Nanobody designs against a Hyphomicrobiales acyl-CoA thioesterase

The starting design was a 125-residue nanobody set against an acyl-CoA thioesterase from Hyphomicrobiales. Every structure and binding outcome here was predicted from models of the complex, and none was measured. Residues are numbered sequentially along each chain, without an antibody numbering scheme.

Target sequence: MSGGEGRVWTSEARLRFADLDGLGHVNSLSLAALVEDGRMRIILDMPMTPLSEFMLVSFSMQYLAPAGIEPDVTVTTTLTRVGRSSFTLSHTLEQANTCLARAESVVVHVDKKARKSLPLSEEQLQFLQ

Starting nanobody: DVQLVESGGGLVQPGGSLRLSCAASGRTIRYWATGWFRQAPGKAREFVVAIYKERIRYDAVSLEGRFTISRDNAKNTVYLQINSLRPEDTAVYYCASSRHFSFNSRVLQKLMEYWGQGTLVTVSS

Computed backbone of the complex, before any changes:
Amino acid sequence: MSGGEGRVWTSEARLRFADLDGLGHVNSLSLAALVEDGRMRIILDMPMTPLSEFMLVSFSMQYLAPAGIEPDVTVTTTLTRVGRSSFTLSHTLEQANTCLARAESVVVHVDKKARKSLPLSEEQLQFLQ
Amino acid sequence: DVQLVESGGGLVQPGGSLRLSCAASGRTIRYWATGWFRQAPGKAREFVVAIYKERIRYDAVSLEGRFTISRDNAKNTVYLQINSLRPEDTAVYYCASSRHFSFNSRVLQKLMEYWGQGTLVTVSS
């Protein structure tokens, strides 16, 4: 609730034994995949024009605490900035009230034929904001 | 600001059907999560169903199949179709909507930002 003027999406994900490394810890790639899933759910819901493509152009992630297989991980994705042709998402992964990781994604709207940035449409802005 | 106004409540016979409307003004809610809640006399308000894009979330198995939510983006309106009405469906029905979304229905209920004043559905015994 606090500080968020941007739209928020949340989901819960169950980790599986396949997500553990040889030491019994949830591997970092599995955590990043949860962040990617949260980002892709937003992009797949985005209103599209015939030329629309969305590209991830920047991603950073900080791993802050180890994850266990239970309980479920809460994935929170927040819109933090909207540019002319881009938007920025902030991500958190939480488990049992412990922050496991934070991440940031910058996504650009691209004309898929011209391979150049494309301004966000009015409907895309209405979706994001 | 967004304002939500419910309509379509009334007195119906058991086994009947009713369509409730939730008209939104101020901003489009087409990309928002919008849902229906109900409160019977003397009971806590309970979640019925919500819609976000093409996703629909029900809270109780016994309510599945009799309640259908839909949206008309041109009218900025969300509907609740209630079929096979039973006396236990008697309640005030509230519409609620939020920019925020959660795939967890319990969390989604807590994210609701705007609420209507409600419309009464009475199913005769």
């Amino acid at each position: 609730m606090s500080g968020g003027e941007g739209r928020v999406w949340t989901s819960e994900a169950r980790l599986r034994f396949a997500d553990l490394d040889g030491l019994g810890h949830v591997n970092s790639l599995s955590l990043a995949a949860l962040v990617e899933d949260g980002r892709m759910r937003i992009i797949l819901d985005m209103p599209m024009t015939p030329l629309s493509e969305f590209m991830l152009v920047s991603f950073s992630m900080q791993y802050l605490a180890p994850a266990g297989i239970e309980p479920d991980v809460t994935v929170t994705t927040t819109l933090t900035r909207v540019g002319r042709s881009s938007f920025t998402l902030s991500h958190t992964l939480e488990q049992a009230n412990t922050c496991l990781a934070r991440a940031e994604s910058v996504v650009v709207h691209v004309d898929k034929k011209a391979r150049k940035s494309l301004p966000l449409s009015e409907e895309q802005l209405q979706f994001l904001q | 600001d967004v304002q939500l106004v419910e309509s379509g409540g009334g007195l119906v016979q058991p086994g009947g059907s009713l369509r409730l409307s939730c008209a939104a003004s101020g901003r489009t809610i087409r990309y928002w999560a919008t849902g229906w809640f109900r409160q019977a006399p003397g009971k806590a308000r309970e979640f019925v169903v919500a819609i976000y894009k093409e996703r629909i979330r029900y809270d109780a198995v016994s309510l599945e199949g009799r309640f259908t939510i839909s949206r008309d983006n041109a009218k900025n309106t969300v509907y609740l179709q209630i079929n096979s009405l039973r006396p236990e469906d008697t309640a005030v029905y509230y519409c609620a909507s939020s920019r925020h979304f959660s795939f967890n229905s319990r969390v989604l209920q807590k994210l609701m930002e705007y609420w209507g004043q409600g419309t009464l559905v009475t199913v005769s015994s």

The nanobody's CDR3 ran beside the target strand from Val8 to Glu12, with the backbone of its Phe101 and Phe103 hydrogen-bonded to that of the strand. CDR2 gathered around Asp45, on a target helix, and CDR1 reached a helix near the target's C terminus, at Glu123, Gln126 and Phe127. Each design was built from and compared with the best one so far, called the reference.

The first design put isoleucine in place of Tyr31 in CDR1, and predicted affinity fell sharply. The tyrosine had rested against the target's Pro47, Gln126 and Phe127 while its backbone hydrogen-bonded to Arg7. The variant had no reliable placement on the target. A short, branched side chain probably could not cover the patch that the flat ring had spanned.

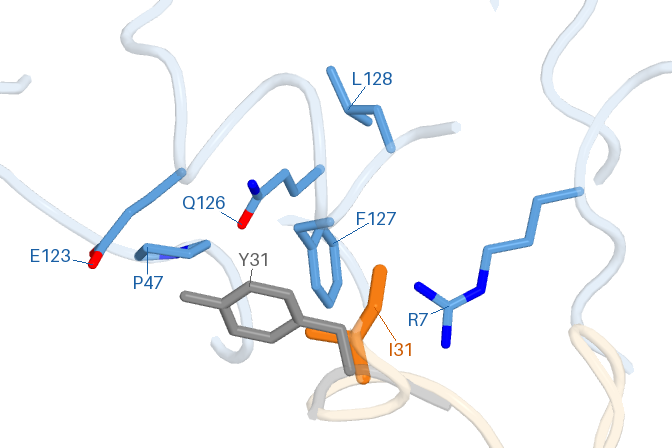
Isoleucine (new side chain, orange) in place of Tyr31 (old, gray), laid onto the earlier pose near target residues (blue) including Pro47, Gln126 and Phe127. Dashes in these pictures mark polar contacts in a single prediction; the description keeps to bonds found in a majority of the models.

Leucine in place of Tyr52 in CDR2, together with tyrosine in place of Phe101 in CDR3, lowered predicted affinity. Tyr52 had hydrogen-bonded to the target's Trp9 and Asp45, whereas leucine, with no polar group, made no lasting contact. Tyr101 kept the backbone bonds to the target's Val8 and Thr10 and the packing on Trp9. That pointed toward position 52, though the mutations were not separated.

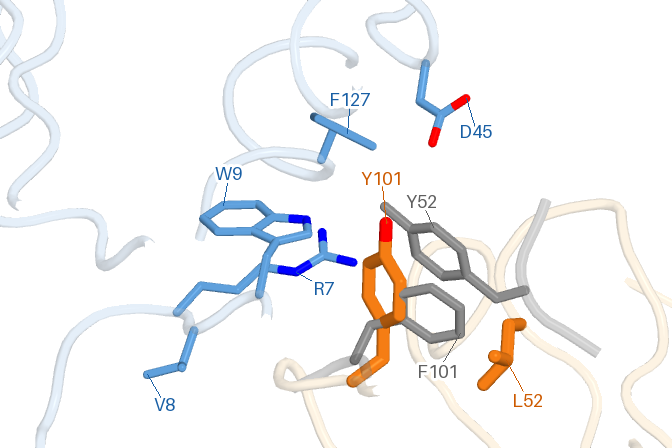
Leucine at 52 and tyrosine at 101, with the target's Val8, Trp9 and Asp45.

With alanine in place of Arg30 and tyrosine in place of Trp32, both in CDR1, predicted affinity dropped steeply. Arg30 had formed a salt bridge with the target's Glu123, which alanine cannot do. Trp32 had only grazed the target's Arg7, but it may have supported the shape of its own loop. No dependable complex emerged to show which change mattered.

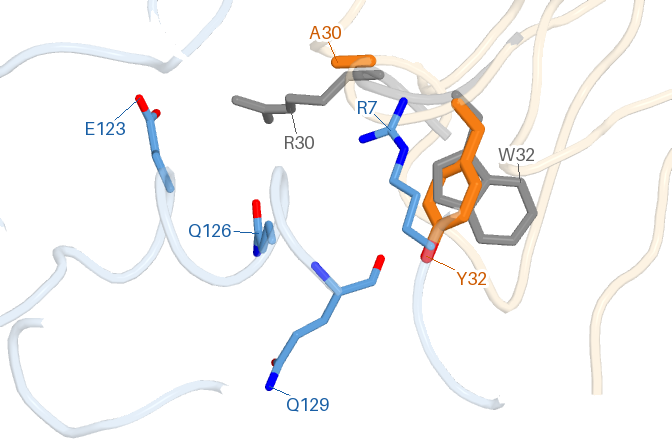
Alanine at 30 and tyrosine at 32, laid onto the earlier pose near the target's Arg7 and Glu123.

Phenylalanine in place of His100 in CDR3 brought a large fall in predicted affinity. The histidine had packed against the target's Arg7 and Val8 and hydrogen-bonded to the Val8 backbone. Phenylalanine keeps a flat ring but lacks the ring nitrogens, so the missing hydrogen bond was a plausible reason why the variant's position became uncertain.

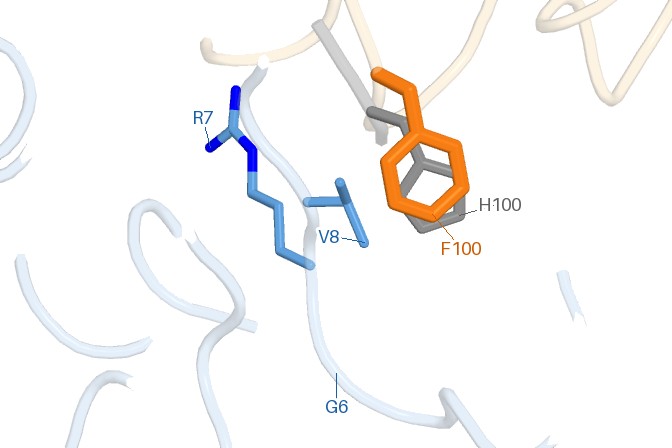
Phenylalanine at 100, laid onto the earlier pose beside the target's Gly6, Arg7 and Val8.

The next design had phenylalanine in place of the nanobody's Tyr52, and predicted affinity fell far below the reference. Only a hydroxyl was removed, yet the model no longer settled on a pose. As with leucine, the side chain could not hydrogen-bond to the target's Trp9 and Asp45, which suggested that this site needed the polar tip. The contacts did not explain why the earlier leucine design had suffered less.

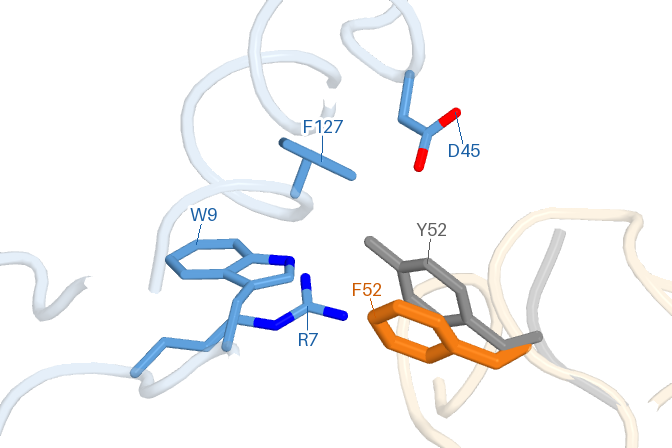
Phenylalanine at 52, laid onto the earlier pose near the target's Trp9 and Asp45.

Leucine in place of Lys53 in CDR2 raised predicted affinity greatly. Lysine had lain against the target's Asp45 and hydrogen-bonded to its backbone, and leucine kept only the packing. Elsewhere, the nanobody's Arg99 gained a hydrogen bond to the backbone of the target's Gln129, and its Thr28 lost contact with Gln126. These changes did not readily account for so large a gain. With the nanobody's Arg55 already pairing with Asp45, a less flexible side chain that is easier to remove from water may have suited the spot. This design became the reference.

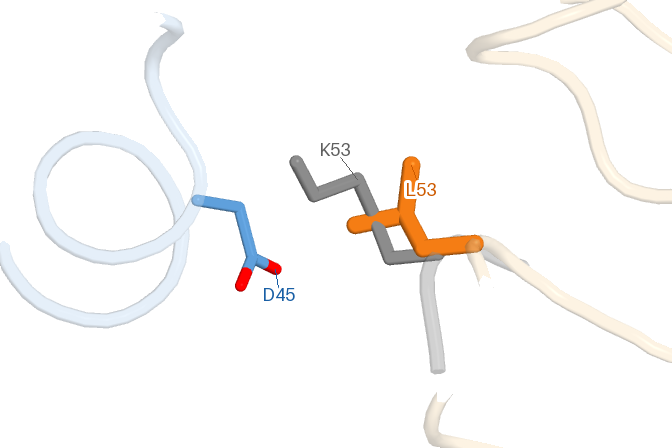
Leucine in place of Lys53, beside the target's Asp45.

On that background, glutamate in place of His100 and tyrosine in place of Phe101 sent predicted affinity sharply down. These CDR3 residues had held the target's strand, the histidine at Val8 and the phenylalanine at Val8, Trp9 and Thr10, and the variant could not be placed reliably. Glutamate might seem a match for the target's nearby Arg7, but it has no ring to pack and normally cannot donate a hydrogen bond. It was the likelier cause, since Tyr101 had kept its contacts before.

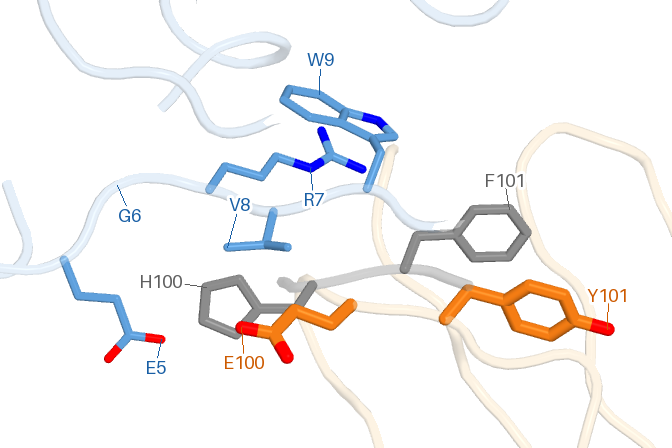
Glutamate at 100 and tyrosine at 101, laid onto the earlier pose along the target's Glu5 to Trp9.

Lysine in place of Arg30 in CDR1 was paired with threonine in place of Arg57 in CDR2, and predicted affinity rose. In the reference, Arg30 had been only brushing the target's Glu123, and lysine restored a salt bridge there. Neither residue at 57 touched the target consistently, and the bond from the nanobody's Arg99 to the target's Gln129 disappeared. The salt bridge was the visible gain, but an indirect effect of threonine could not be excluded. Both mutations passed into the new reference.

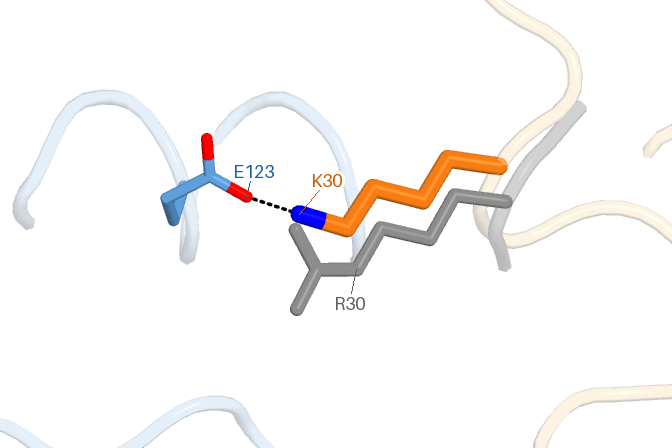
Lysine in place of Arg30, with the target's Glu123.

Glutamate in place of His100 and tyrosine in place of Phe101 were then applied to this reference, and again predicted affinity fell heavily. The model gave no trustworthy pose. The changes at 30 and 57 evidently could not make up for disturbing CDR3 where it met the target's Arg7 and Val8.

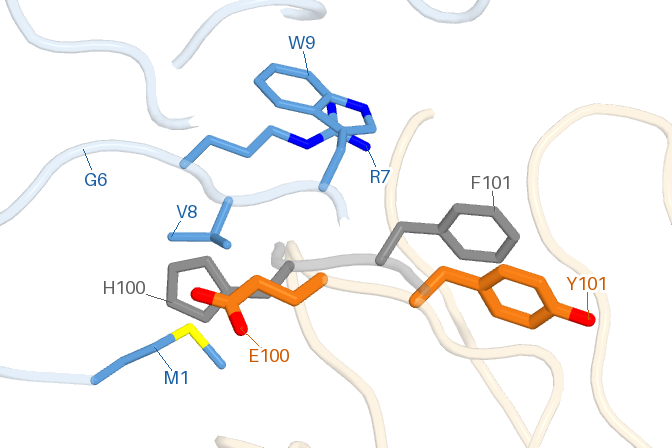
Glutamate at 100 and tyrosine at 101, laid onto the earlier pose near the target's Arg7, Val8 and Trp9.

Another design combined glutamate in place of His100 with tyrosine in place of Phe103, for a steep loss of predicted affinity. Phe103 had shared backbone hydrogen bonds with the target's Thr10 and packed on Ser11 and Arg41. The variant's placement was too uncertain to judge the tyrosine. Every design lacking His100 had now behaved this way, which made the histidine's removal the simplest explanation.

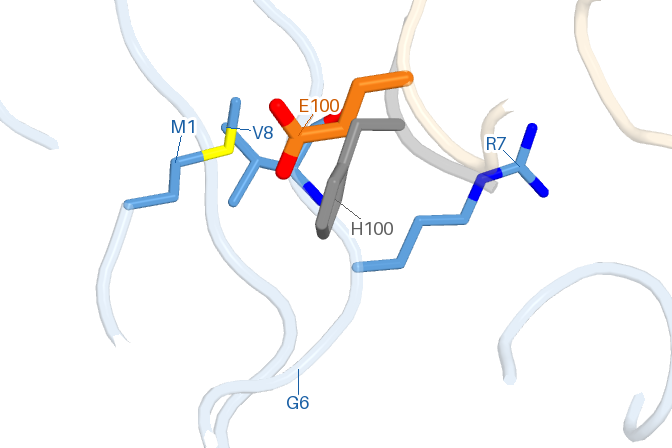
Glutamate at 100, laid onto the earlier pose with the target's Gly6, Arg7 and Val8.

Lysine in place of Arg55 in CDR2, with tyrosine in place of Arg99 in CDR3, cut predicted affinity severely. Arg55 had made a salt bridge with the target's Asp45. Arg99 had hydrogen-bonded to the backbone of the target's Glu5 and, through its own backbone, to Arg7. Lysine keeps the charge with less reach, while tyrosine loses both charge and flexibility. Either could have contributed, and no convincing complex was found.

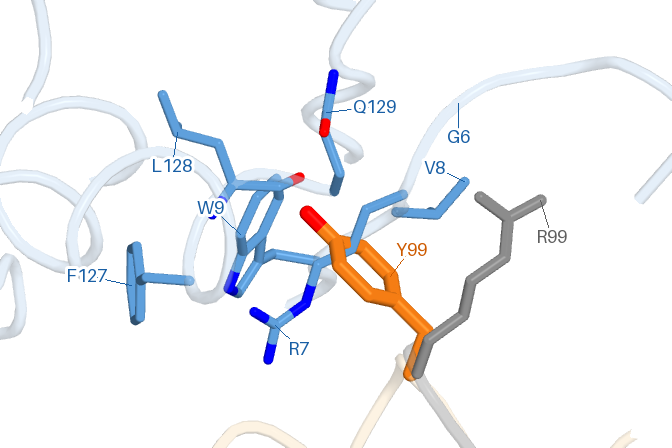
Tyrosine at 99, laid onto the earlier pose near the target's Gly6, Arg7 and Gln129.

When tyrosine in place of Phe101 came with threonine in place of Phe103, predicted affinity went up. Both CDR3 positions kept their backbone bonds to the target's strand. Tyr101 still packed on the target's Trp9, and Thr103 still touched Ser11, though it no longer reached Arg41. Threonine favors strand conformations and may have steadied the pairing, but no new contact explained the gain and neither mutation was tested alone. The pair was carried forward in the new reference.

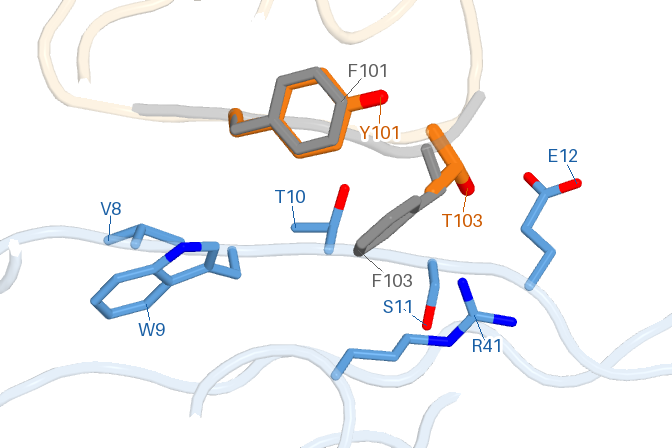
Tyrosine at 101 and threonine at 103, along the target's Val8 to Glu12 and near Arg41.

Arginine in place of the new Tyr101 produced a large drop in predicted affinity. The nanobody shifted, losing the pairing of position 101 with the target's Val8 and Thr10, its packing on Trp9, and the hydrogen bonds from its Tyr52 to the target's Arg7 and Trp9. The arginine instead formed salt bridges with the target's Asp19 and Asp37, packed on Leu34 and made a backbone hydrogen bond to Arg16, whose like charge lay close by. Salt bridges in a displaced pose apparently did not compensate for the original fit.

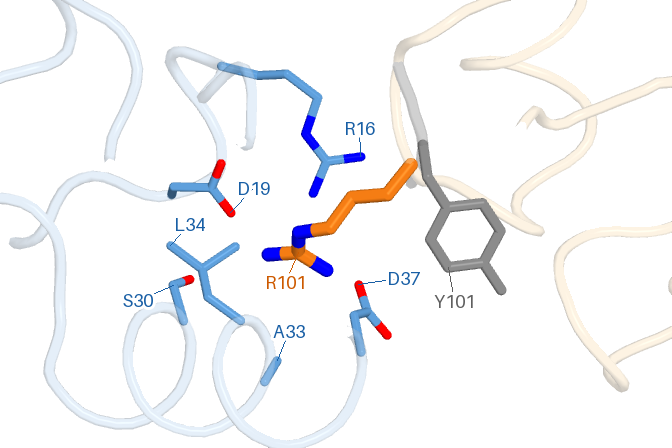
Arginine at 101 near the target's Arg16, Asp19, Leu34 and Asp37, with the old binder laid onto the new pose.

Isoleucine in place of Tyr31 returned on this background, and predicted affinity fell a long way. Besides its original contacts, the reference's tyrosine had a hydrogen bond to the target's Glu123. Isoleucine held no stable contact, the pose moved, and the nanobody's Lys30 lost its salt bridge to Glu123. The tyrosine thus seemed to position its neighbor as well as itself.

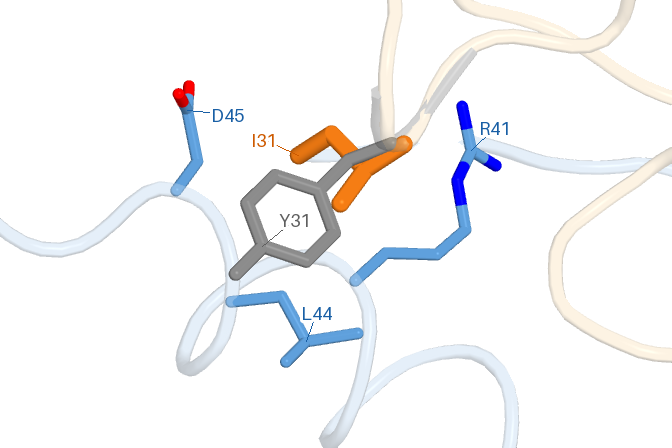
Isoleucine at 31 with the target's Arg41, Leu44 and Asp45, the old binder laid onto the new pose.

With glycine in place of Arg55 and asparagine in place of Tyr101, predicted affinity declined sharply. Glycine gave up the salt bridge to the target's Asp45. Asparagine preserved the backbone bonds to the target's Val8 and Thr10 but no longer packed on Trp9. The cost could not be divided between them, but intact strand pairing at 101 was not enough to sustain the prediction.

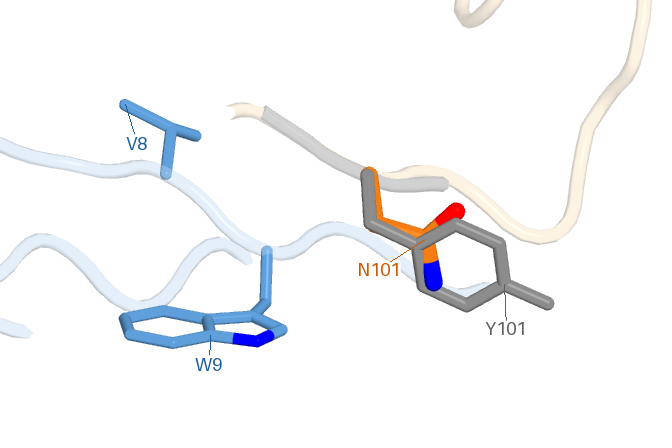
Asparagine in place of Tyr101, beside the target's Val8 and Trp9.

Threonine in place of Asn104 in CDR3 left predicted affinity about level. Asparagine had hydrogen-bonded to and packed on the target's Glu12, which threonine scarcely reached. This contact at the end of the paired stretch seemed to contribute little, perhaps because water could satisfy the same groups. The reference kept its asparagine.

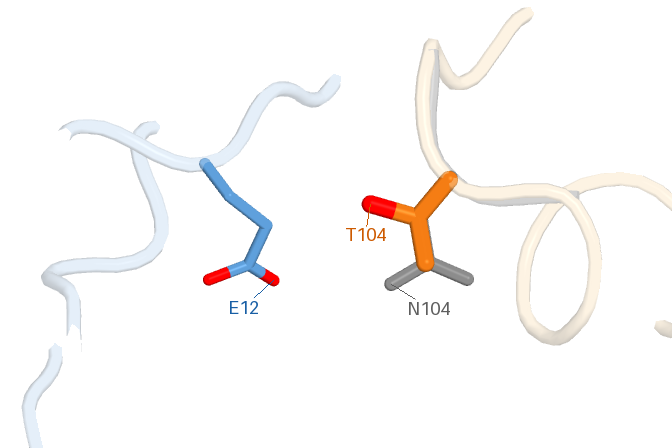
Threonine in place of Asn104, next to the target's Glu12.

Glutamine in place of the nanobody's Arg99 lowered predicted affinity greatly. Glutamine can donate hydrogen bonds, but it is shorter and neutral, and may have been unable to reach the backbone of the target's Glu5 as arginine had. As in the design carrying tyrosine here, no firm pose emerged. This time the loss could be assigned to position 99 alone.

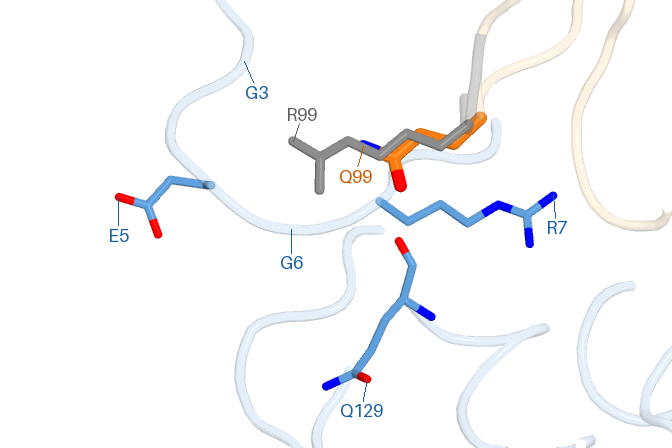
Glutamine at 99, laid onto the earlier pose near the target's Glu5, Gly6 and Arg7.

For glycine in place of the nanobody's Tyr31, predicted affinity was far lower, and the complex was left ill defined. Glycine has nothing to lay against the target's Pro47, Gln126 and Phe127, has no hydroxyl for Glu123, and may also loosen CDR1. Taken with isoleucine, it suggested that the site called for tyrosine's broad ring and reach.

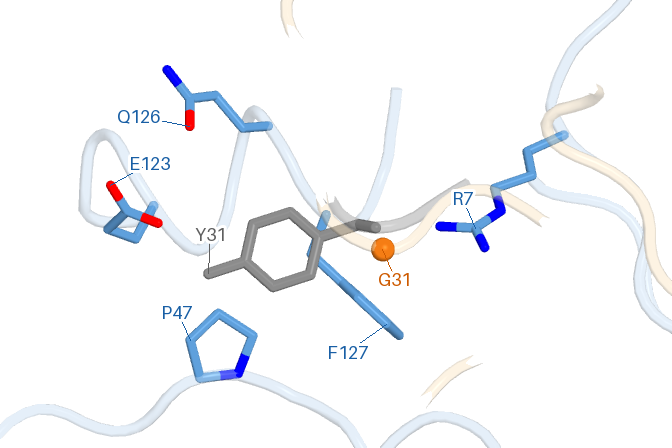
Glycine at 31, laid onto the earlier pose near the target's Pro47, Glu123, Gln126 and Phe127.

The best design overall carried Lys30, Leu53, Thr57, Tyr101 and Thr103. Its predicted affinity was far above that of the start, and its interface was modeled with confidence.

Final nanobody: DVQLVESGGGLVQPGGSLRLSCAASGRTIKYWATGWFRQAPGKAREFVVAIYLERITYDAVSLEGRFTISRDNAKNTVYLQINSLRPEDTAVYYCASSRHYSTNSRVLQKLMEYWGQGTLVTVSS

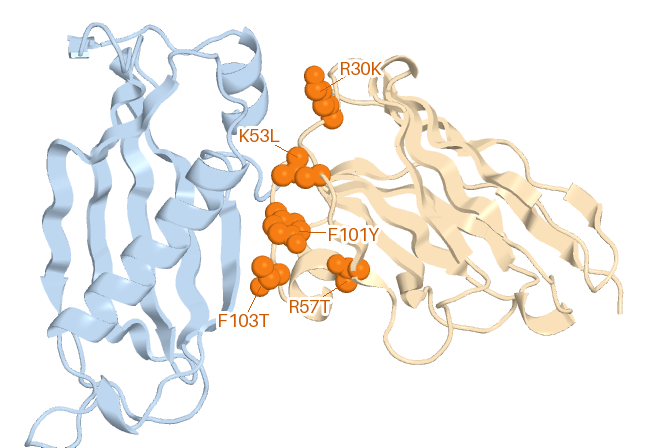
The whole final complex, with the target pale blue, the nanobody pale orange and the side chains that differ from the start as orange spheres.

For this target, the predictions favored a CDR3 paired backbone to backbone with the strand at Val8 and Thr10. Along it, they favored the binder's Arg99 reaching the target's Glu5 backbone, His100 packing and hydrogen-bonding at Val8, and an aromatic ring at 101 against Trp9. A small threonine served at 103, and 104 accepted asparagine or threonine. In CDR1 they favored Tyr31 across the target's Pro47, Gln126 and Phe127, with Lys30 beside it pairing with Glu123. In CDR2 they favored Tyr52 hydrogen-bonding near the target's Arg7 and Trp9, with Leu53 packed on the target's Asp45 and Arg55 supplying the countercharge, although position 55 was never changed alone.

The predictions argued against removing the ring at binder position 31, the hydroxyl at 52, the histidine at 100 or the arginine at 99, and against a long, charged side chain at 101. Even swaps that looked mild, such as phenylalanine for Tyr52 or His100, carried a large predicted cost when they took away a polar group that the target engaged.